Substitutions in a minibinder against a quinoa TF-B3 domain-containing protein

The target was a TF-B3 domain-containing protein from Chenopodium quinoa, possibly just one domain of it.

Target sequence: MELIFTKRLTQTDAETRLSWPTKHMNLLRCSSIDLNRSPNRNDEKLEFKVYDIEGRNAWSLTCTTRRTSKFLKPVISGGWTRFIKDNGLCKNDEIAFYKNMDPASYIDKPFFIGVISKAPQG

Starting binder: MPPPTPEEMEYVNKLVRATAYILRRMRKNGATESRRAFVAMHERSIAKLIPDAEYQRLLKENQ

Here is the predicted structure of the unmutated complex.
């Protein structure tokens, strides 16, 4: 396992979609199914699985890049809002994203996600 | 061992917070093989950057 990043959730992250750090897009591309087959390179749409740290629950997430005039803005959707509900997450809670580096299991379980802190009520 | 850069120290602080959280969950809800494995992974990464005495001090501060 390797920690990719941690993030303290914004309101938007907790309500609708997670902003994915652009510098970590290559890790998604290596372990995701590309759903966008169009030769048009305006959108990129990747599907990948993430497991909780216990390895018991999984969510299928979608990463979509959105073009603005000069850069891509990757966002995570799909099962993201279900993950938020299942884990009771709110603004200011903190998550950690991990990449599975184990050759024996990384195809089946490519990513893990943990809740690493809860804002003061949690 | 050279001192960590500011960027490396930020990474260490994130790992220590994550480790402290998992350790609290283990005390409250029990240890699992998966929780122990994640703690061990964090501790291996921390050990590459800071001495164990510094890690134990930071961990205590985050409990």

All structures and binding outcomes here were predicted by computation, not measured.

1. The first candidate carried Phe38Leu, in the binder's second helix, where the phenyl ring had rested against the target's Met1, Ile53, Tyr98 and Phe112. With this substitution, the complex was predicted to form less readily, so the starting design remained the current lead. The variant could not be placed reliably. Perhaps the smaller leucine left this hydrophobic patch underfilled in the starting arrangement.

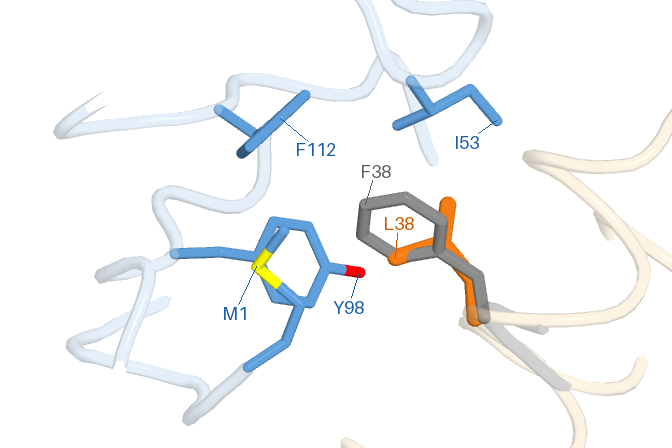
Phe38Leu overlaid on the earlier pose near Met1, Ile53, Tyr98 and Phe112, with the old side chain gray, the new one orange and target residues blue. These views use one predicted model apiece and draw its polar contacts as dashes; the discussion ignores those that don't recur across predictions.

2. This candidate combined Tyr21Phe in the first helix with Arg35Ser and Phe38Leu in the second. Tyr21 had lain against the target's Val115, Ile116 and Ser117, Arg35 had formed a salt bridge with its Glu54, and Phe38 had covered the hydrophobic patch. After these substitutions, the binder was predicted to bind much tighter, and it became the current lead. Phe21 touched target Ile53, Val115 and Ile116, Ser35 made a backbone-to-backbone hydrogen bond with Ile53, and Leu38 kept Met1, Ile53 and Tyr98. The binder's Arg25 took over the Glu54 salt bridge and met Ile53, while its Lys14 gained a hydrogen bond to target Thr6. Binder Leu15 lost target Leu3, and binder Ser34 no longer leaned on Glu54. The helices probably settled differently around Ile53. Leucine at 38 evidently depended on context, but no single substitution could take the credit.

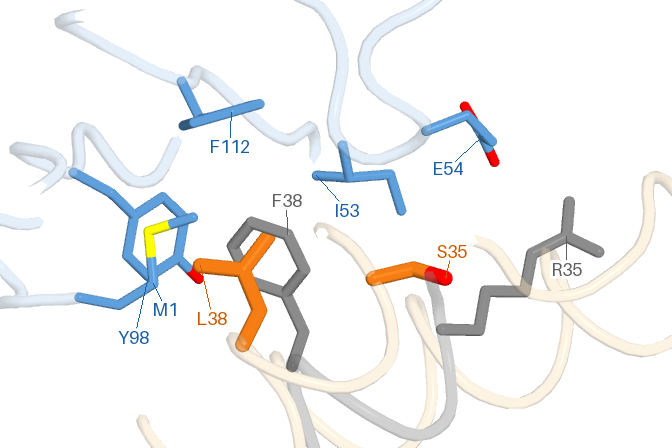
Phe38Leu and Arg35Ser beside target Met1, Ile53, Glu54, Tyr98 and Phe112.

3. Met41Ile replaced a second-helix methionine that had contacted the target's Met1, Leu3 and Tyr98. The computed binding call was a large loss, and no dependable pose emerged. Isoleucine is also hydrophobic, but it is shorter and branches near the backbone, so it probably could not follow the same surface.

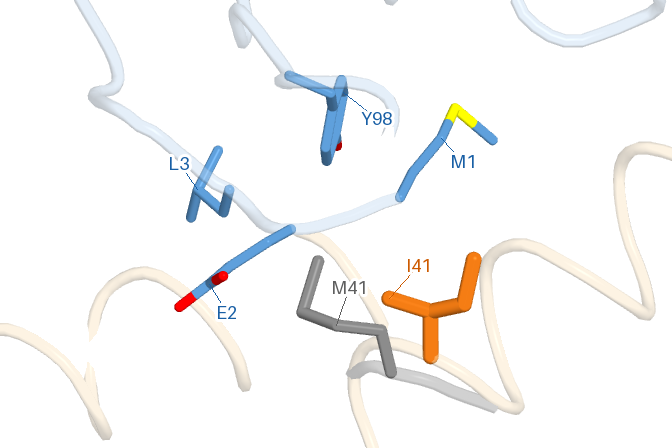
Met41Ile near target Met1, Glu2, Leu3 and Tyr98.

4. Lys14Gly, Ile22Lys and Leu38Gln came together. Lys14 had hydrogen-bonded to target Thr6, Ile22 in the first helix had touched target Ile53, and Leu38 had sat against Met1, Ile53 and Tyr98. The complex was expected to form far less readily, and its geometry was uncertain. Polar groups at two hydrophobic contacts and a helix-weakening glycine were all plausible causes.

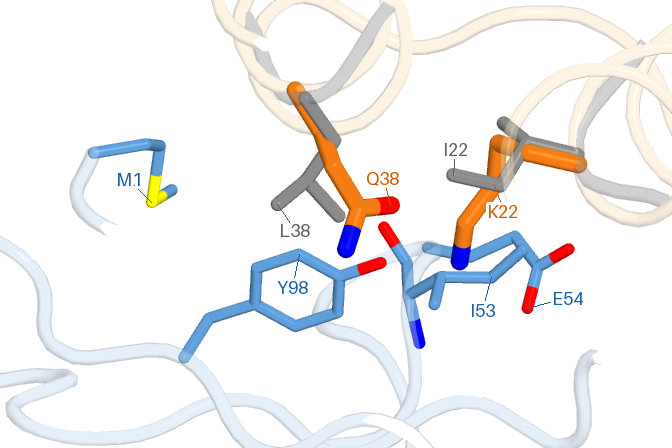
Leu38Gln and Ile22Lys overlaid on the earlier pose near target Met1, Ile53, Glu54 and Tyr98.

5. Next came Tyr11Gln, Phe21Arg and Ser34Ile. Tyr11 in the first helix had only grazed target Leu3, and Phe21 had contacted Ile53, Val115 and Ile116. Ser34, early in the second helix, had touched target Phe112 and hydrogen-bonded to the backbone of Ile53, Glu54 and Gly55. Afterwards the binder was predicted to bind much more loosely, with no trustworthy placement. A charged arginine among hydrophobic residues was one suspect, though the three effects could not be separated here.

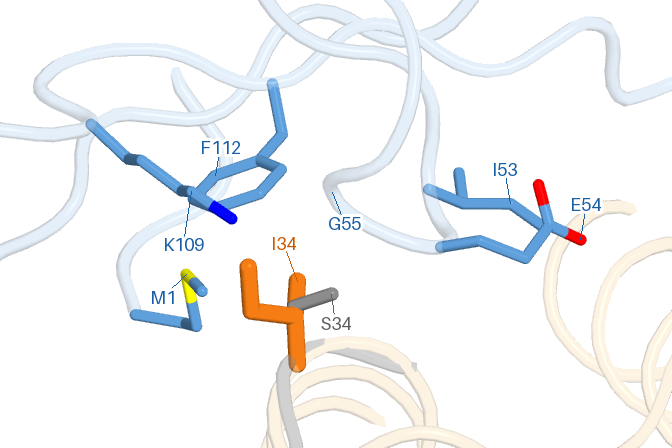
Ser34Ile overlaid on the earlier pose near target Ile53, Glu54, Gly55 and Phe112.

6. This candidate carried Ala18Ile, Arg25Asn and Ser35Met. In the first helix, Ala18 had sat against target Ile116 and Arg25 had contacted Ile53 and paired with Glu54, while Ser35 had bonded to Ile53 through its backbone. The predicted call was a large loss, without a credible pose. Asparagine could not supply the salt bridge, and the two larger side chains may have crowded the interface.

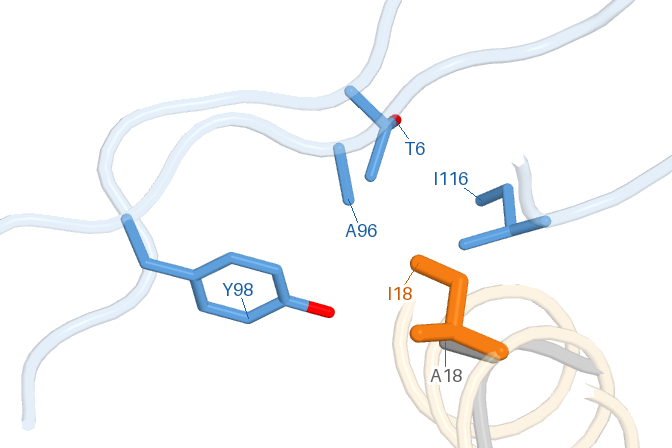
Ala18Ile overlaid on the earlier pose near target Thr6, Ala96, Tyr98 and Ile116.

7. Tyr11Phe, Ile22Val and Ser35Glu changed a residue that had brushed target Leu3 and two that had contacted Ile53, by side chain and backbone respectively. The modelled complex formed far less readily and had no reliable arrangement. The first two substitutions were conservative, which cast some suspicion on placing a glutamate near the target's Glu54.

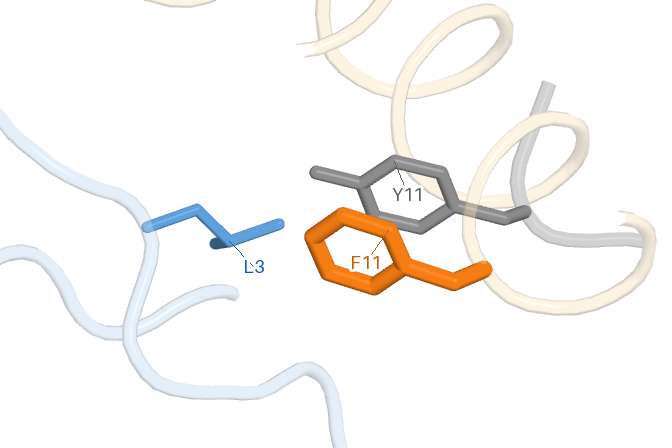
Tyr11Phe beside target Leu3.

8. Ala37Gly removed a second-helix methyl group that had only lightly touched target Met1. After this, the binder was expected to bind much more loosely. Gly37 made no lasting target contact, and the binder's Ser34 lost its hydrogen bonds to the backbone of Ile53, Glu54 and Gly55. Glycine may have loosened this part of the helix, costing those bonds with nothing in return.

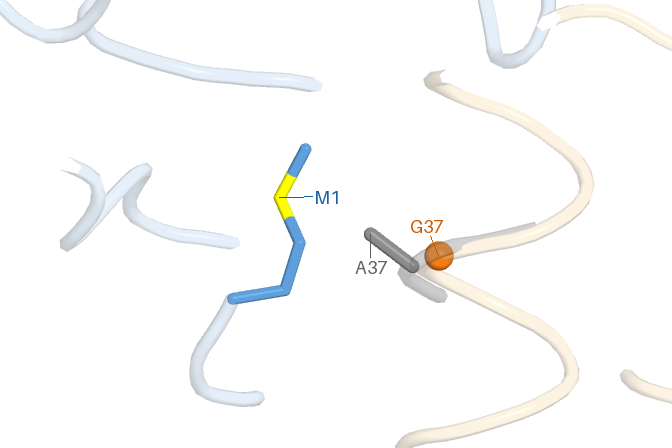
Ala37Gly beside target Met1.

9. Tyr11Arg, Ile22Leu and Ser34Glu were made together. Tyr11 had skimmed target Leu3, Ile22 had met Ile53, and Ser34 had engaged Phe112 and the loop from Ile53 to Gly55. The computed call was a large loss, and the pose was unresolved. A negative charge near target Glu54 and Phe112 may have been unfavorable, but it was not tested alone.

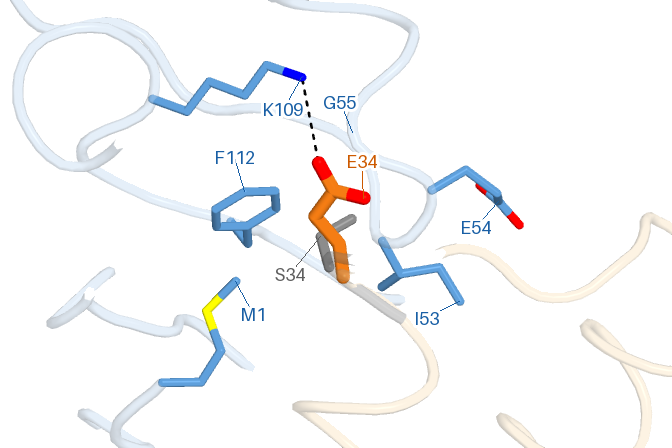
Ser34Glu near target Ile53, Glu54, Gly55 and Phe112.

10. Arg25Gln changed only the arginine that had lain along target Ile53 and formed the salt bridge with Glu54. With glutamine there, the complex was predicted to form far less readily, and the binder could not be positioned with confidence. Glutamine is neutral and shorter, so arginine's charge, reach or both probably mattered.

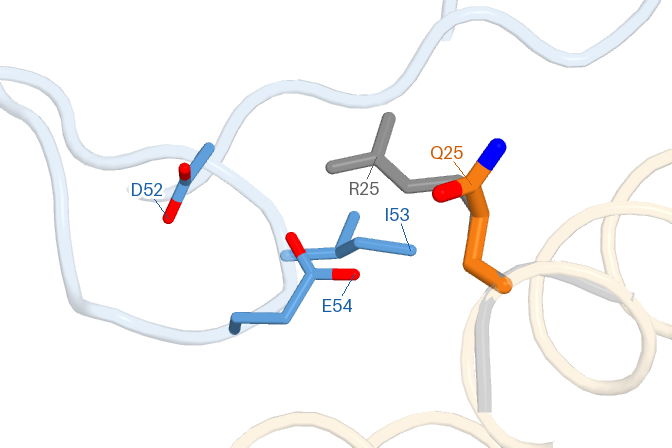
Arg25Gln overlaid on the earlier pose near target Asp52, Ile53 and Glu54.

11. Arg17Leu replaced a first-helix arginine that had paired with target Glu94 while sitting close to the like-charged target Arg8. After the substitution, the modelled binder bound much more loosely. Leu17 just grazed Ile116, and the binder's Lys14 lost its hydrogen bond to Thr6, although its Arg25 gained side-chain packing against Glu54. The salt bridge was apparently worth more than relief from repulsion by Arg8.

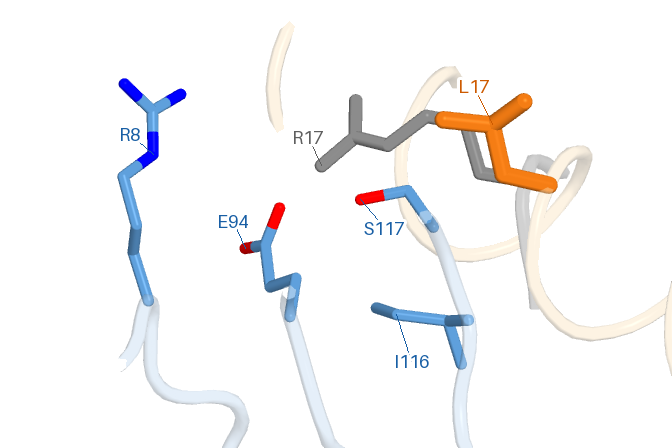
Arg17Leu near target Arg8, Glu94, Ile116 and Ser117.

12. This candidate had Lys14Ser, Ala37Ser and Leu38Lys. Lys14 had bonded to target Thr6, Ala37 had brushed Met1, and Leu38 had covered Met1, Ile53 and Tyr98. The predicted call was a large loss, with no convincing pose. Burying lysine in the hydrophobic patch would be costly, and serine was probably too short for Thr6.

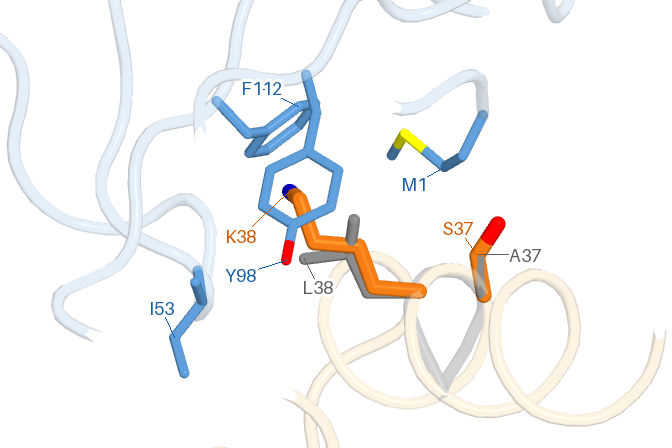
Leu38Lys and Ala37Ser overlaid on the earlier pose near target Met1, Ile53, Tyr98 and Phe112.

13. Phe21Val, Ser35Pro and Leu38Val altered three residues that had all contacted target Ile53. Phe21 had also reached Val115 and Ile116, and Leu38 had reached Met1 and Tyr98. The complex was expected to form far less readily. Val21 kept only Ile116, and Val38 kept Met1 and Tyr98. Pro35 touched Ile53 and Glu54 but, lacking an amide hydrogen, could not donate a backbone hydrogen bond. Elsewhere, binder Arg25 lost Ile53, Thr32 stopped leaning on Glu54, and Ser34 lost its bond to Gly55. The hold on this target loop seemed to have weakened broadly.

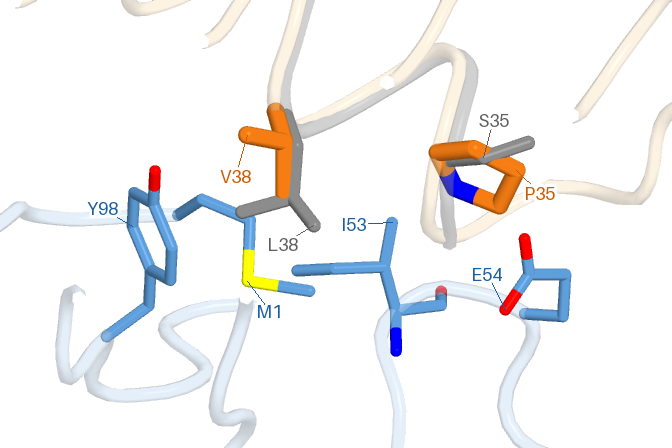
Leu38Val and Ser35Pro near target Met1, Ile53, Glu54 and Tyr98.

14. Arg17Glu reversed the charge that had been paired with target Glu94 and close to target Arg8. The binder was then predicted to bind much more loosely, and its placement was uncertain. Glutamate might have attracted Arg8, but, as with leucine, giving up the Glu94 pairing seemed to matter more.

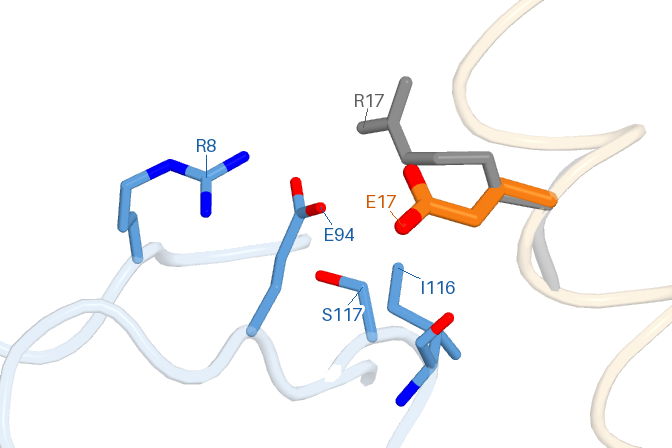
Arg17Glu overlaid on the earlier pose near target Arg8, Glu94, Ile116 and Ser117.

15. Thr32His lay in the loop between the binder's helices, where threonine had rested on target Glu54 and hydrogen-bonded to its backbone. The computed call was a large loss, and no reliable pose was found. The bulkier ring probably could not reproduce threonine's short-range bond.

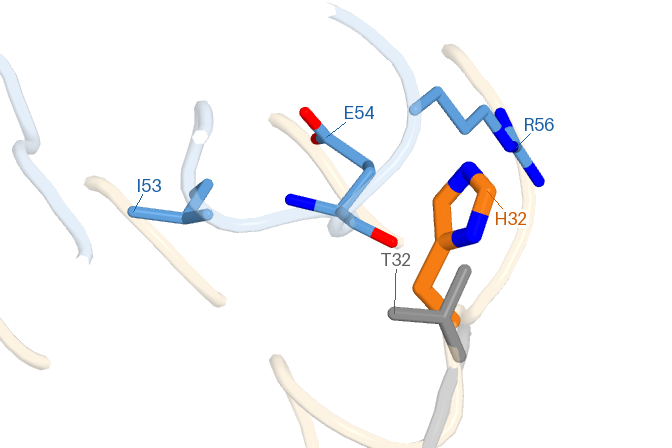
Thr32His overlaid on the earlier pose near target Ile53, Glu54 and Arg56.

16. Lys14Ala trimmed the side chain that had hydrogen-bonded to target Thr6. With this alone, the modelled complex formed far less readily and lacked a dependable pose. Alanine suits helices well, so the lost reach and polar contact were likelier causes than a disturbed helix.

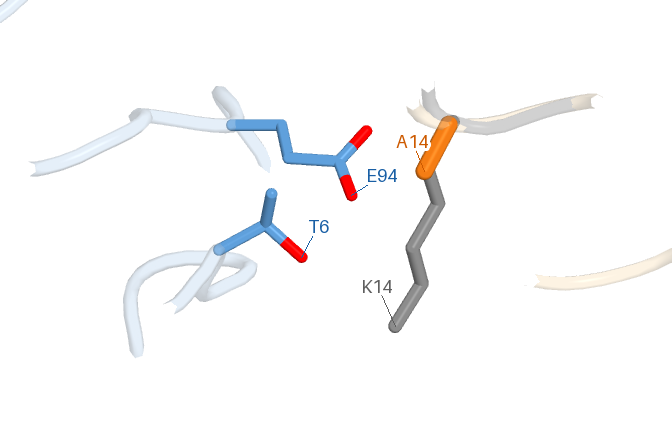
Lys14Ala overlaid on the earlier pose near target Thr6 and Glu94.

17. Ile22Gln, Asn29Phe and Met41Phe came together. Ile22 had touched target Ile53, Asn29 late in the first helix had made a backbone hydrogen bond to Arg56, and Met41 had contacted Met1, Leu3 and Tyr98. Afterwards the binder was expected to bind much more loosely and could not be placed with any certainty. A polar group against Ile53 or a rigid ring in place of flexible methionine could have been responsible.

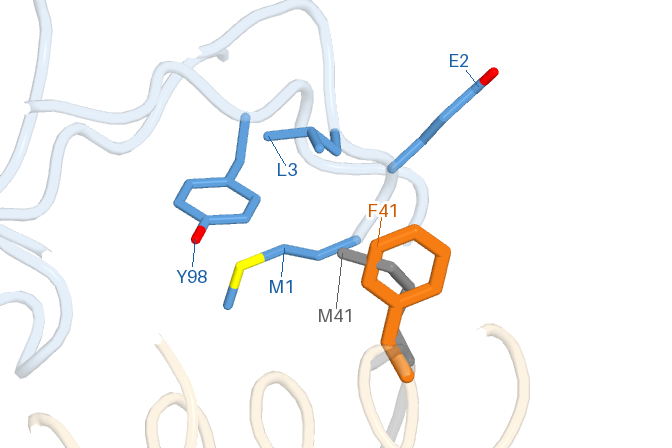
Met41Phe near target Met1, Glu2, Leu3 and Tyr98.

18. Ser34Ile was made on its own, replacing the serine that had touched target Phe112 and bonded to the backbone of Ile53, Glu54 and Gly55. The predicted call was a gain, and this candidate became the current lead. Ile34 nestled against all of those residues and also reached target Ile107. Added hydrophobic contact probably more than repaid the lost hydrogen bonds. This suggested that candidate 5 had suffered from its other substitutions.

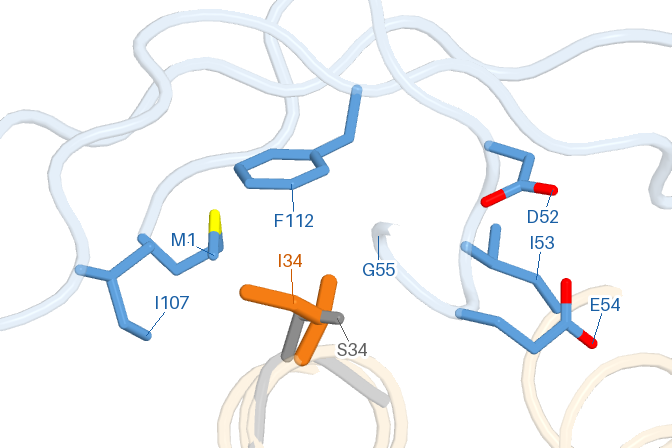
Ser34Ile among target Ile53, Glu54, Gly55, Ile107 and Phe112.

19. Ala20Val in the first helix, Ala31Pro in the loop and Ser45Gln in the second helix changed residues that had made no persistent target contact. The complex was predicted to form about as readily, so the current lead was kept. Pro31 brushed target Arg56 and the other two remained uninvolved, which probably explained the neutral result. Binder Phe21 lost Ile116 and Met41 lost target Met1, at no evident net cost.

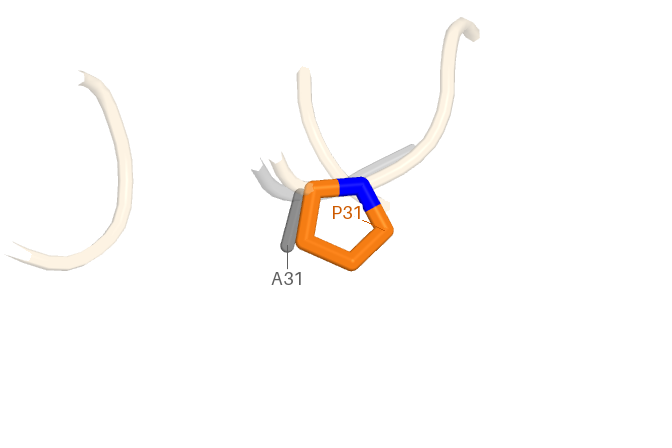
Ala31Pro, with no target residue close enough to be drawn.

The best design overall was candidate 18, carrying Tyr21Phe, Ser34Ile, Arg35Ser and Phe38Leu. Its predicted binding was far better than the starting design's, and its interface was modelled with confidence.

Final binder: MPPPTPEEMEYVNKLVRATAFILRRMRKNGATEISRALVAMHERSIAKLIPDAEYQRLLKENQ

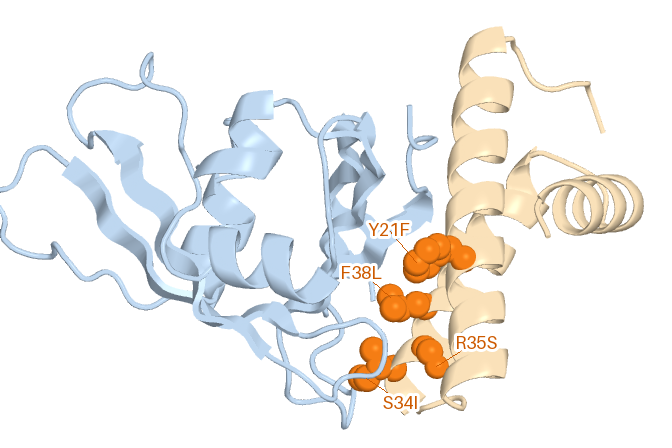
The final complex, with the target pale blue, the binder pale orange and side chains that differ from the start as orange spheres.

The predictions favored a binder that surrounded the target's Ile53 with hydrophobic side chains: Phe21, Ile22, Ile34 and Leu38. Ile34, which also reached target Ile107 and Phe112, was the only substitution to help on its own, while Leu38 was favored only alongside Phe21 and Ser35. Flexible Met41, together with His42 and its hydrogen bond, covered target Tyr98, and small Ala18 sat against Ile116.

Around that core, the predictions favored long positive side chains: Lys14 for target Thr6, Arg17 for Glu94 and Arg25 for Glu54. Small polar Thr32 and Ser35 suited the backbone of the target's Ile53–Glu54 loop.

Single substitutions argued against losing any of those three positive residues, and against histidine at 32, glycine at 37 and isoleucine at 41. Polar or charged residues at 21, 22 and 38, and glutamate at 34 or 35, also looked unfavorable, though only in combinations. Binder positions 20, 31 and 45 appeared to tolerate change.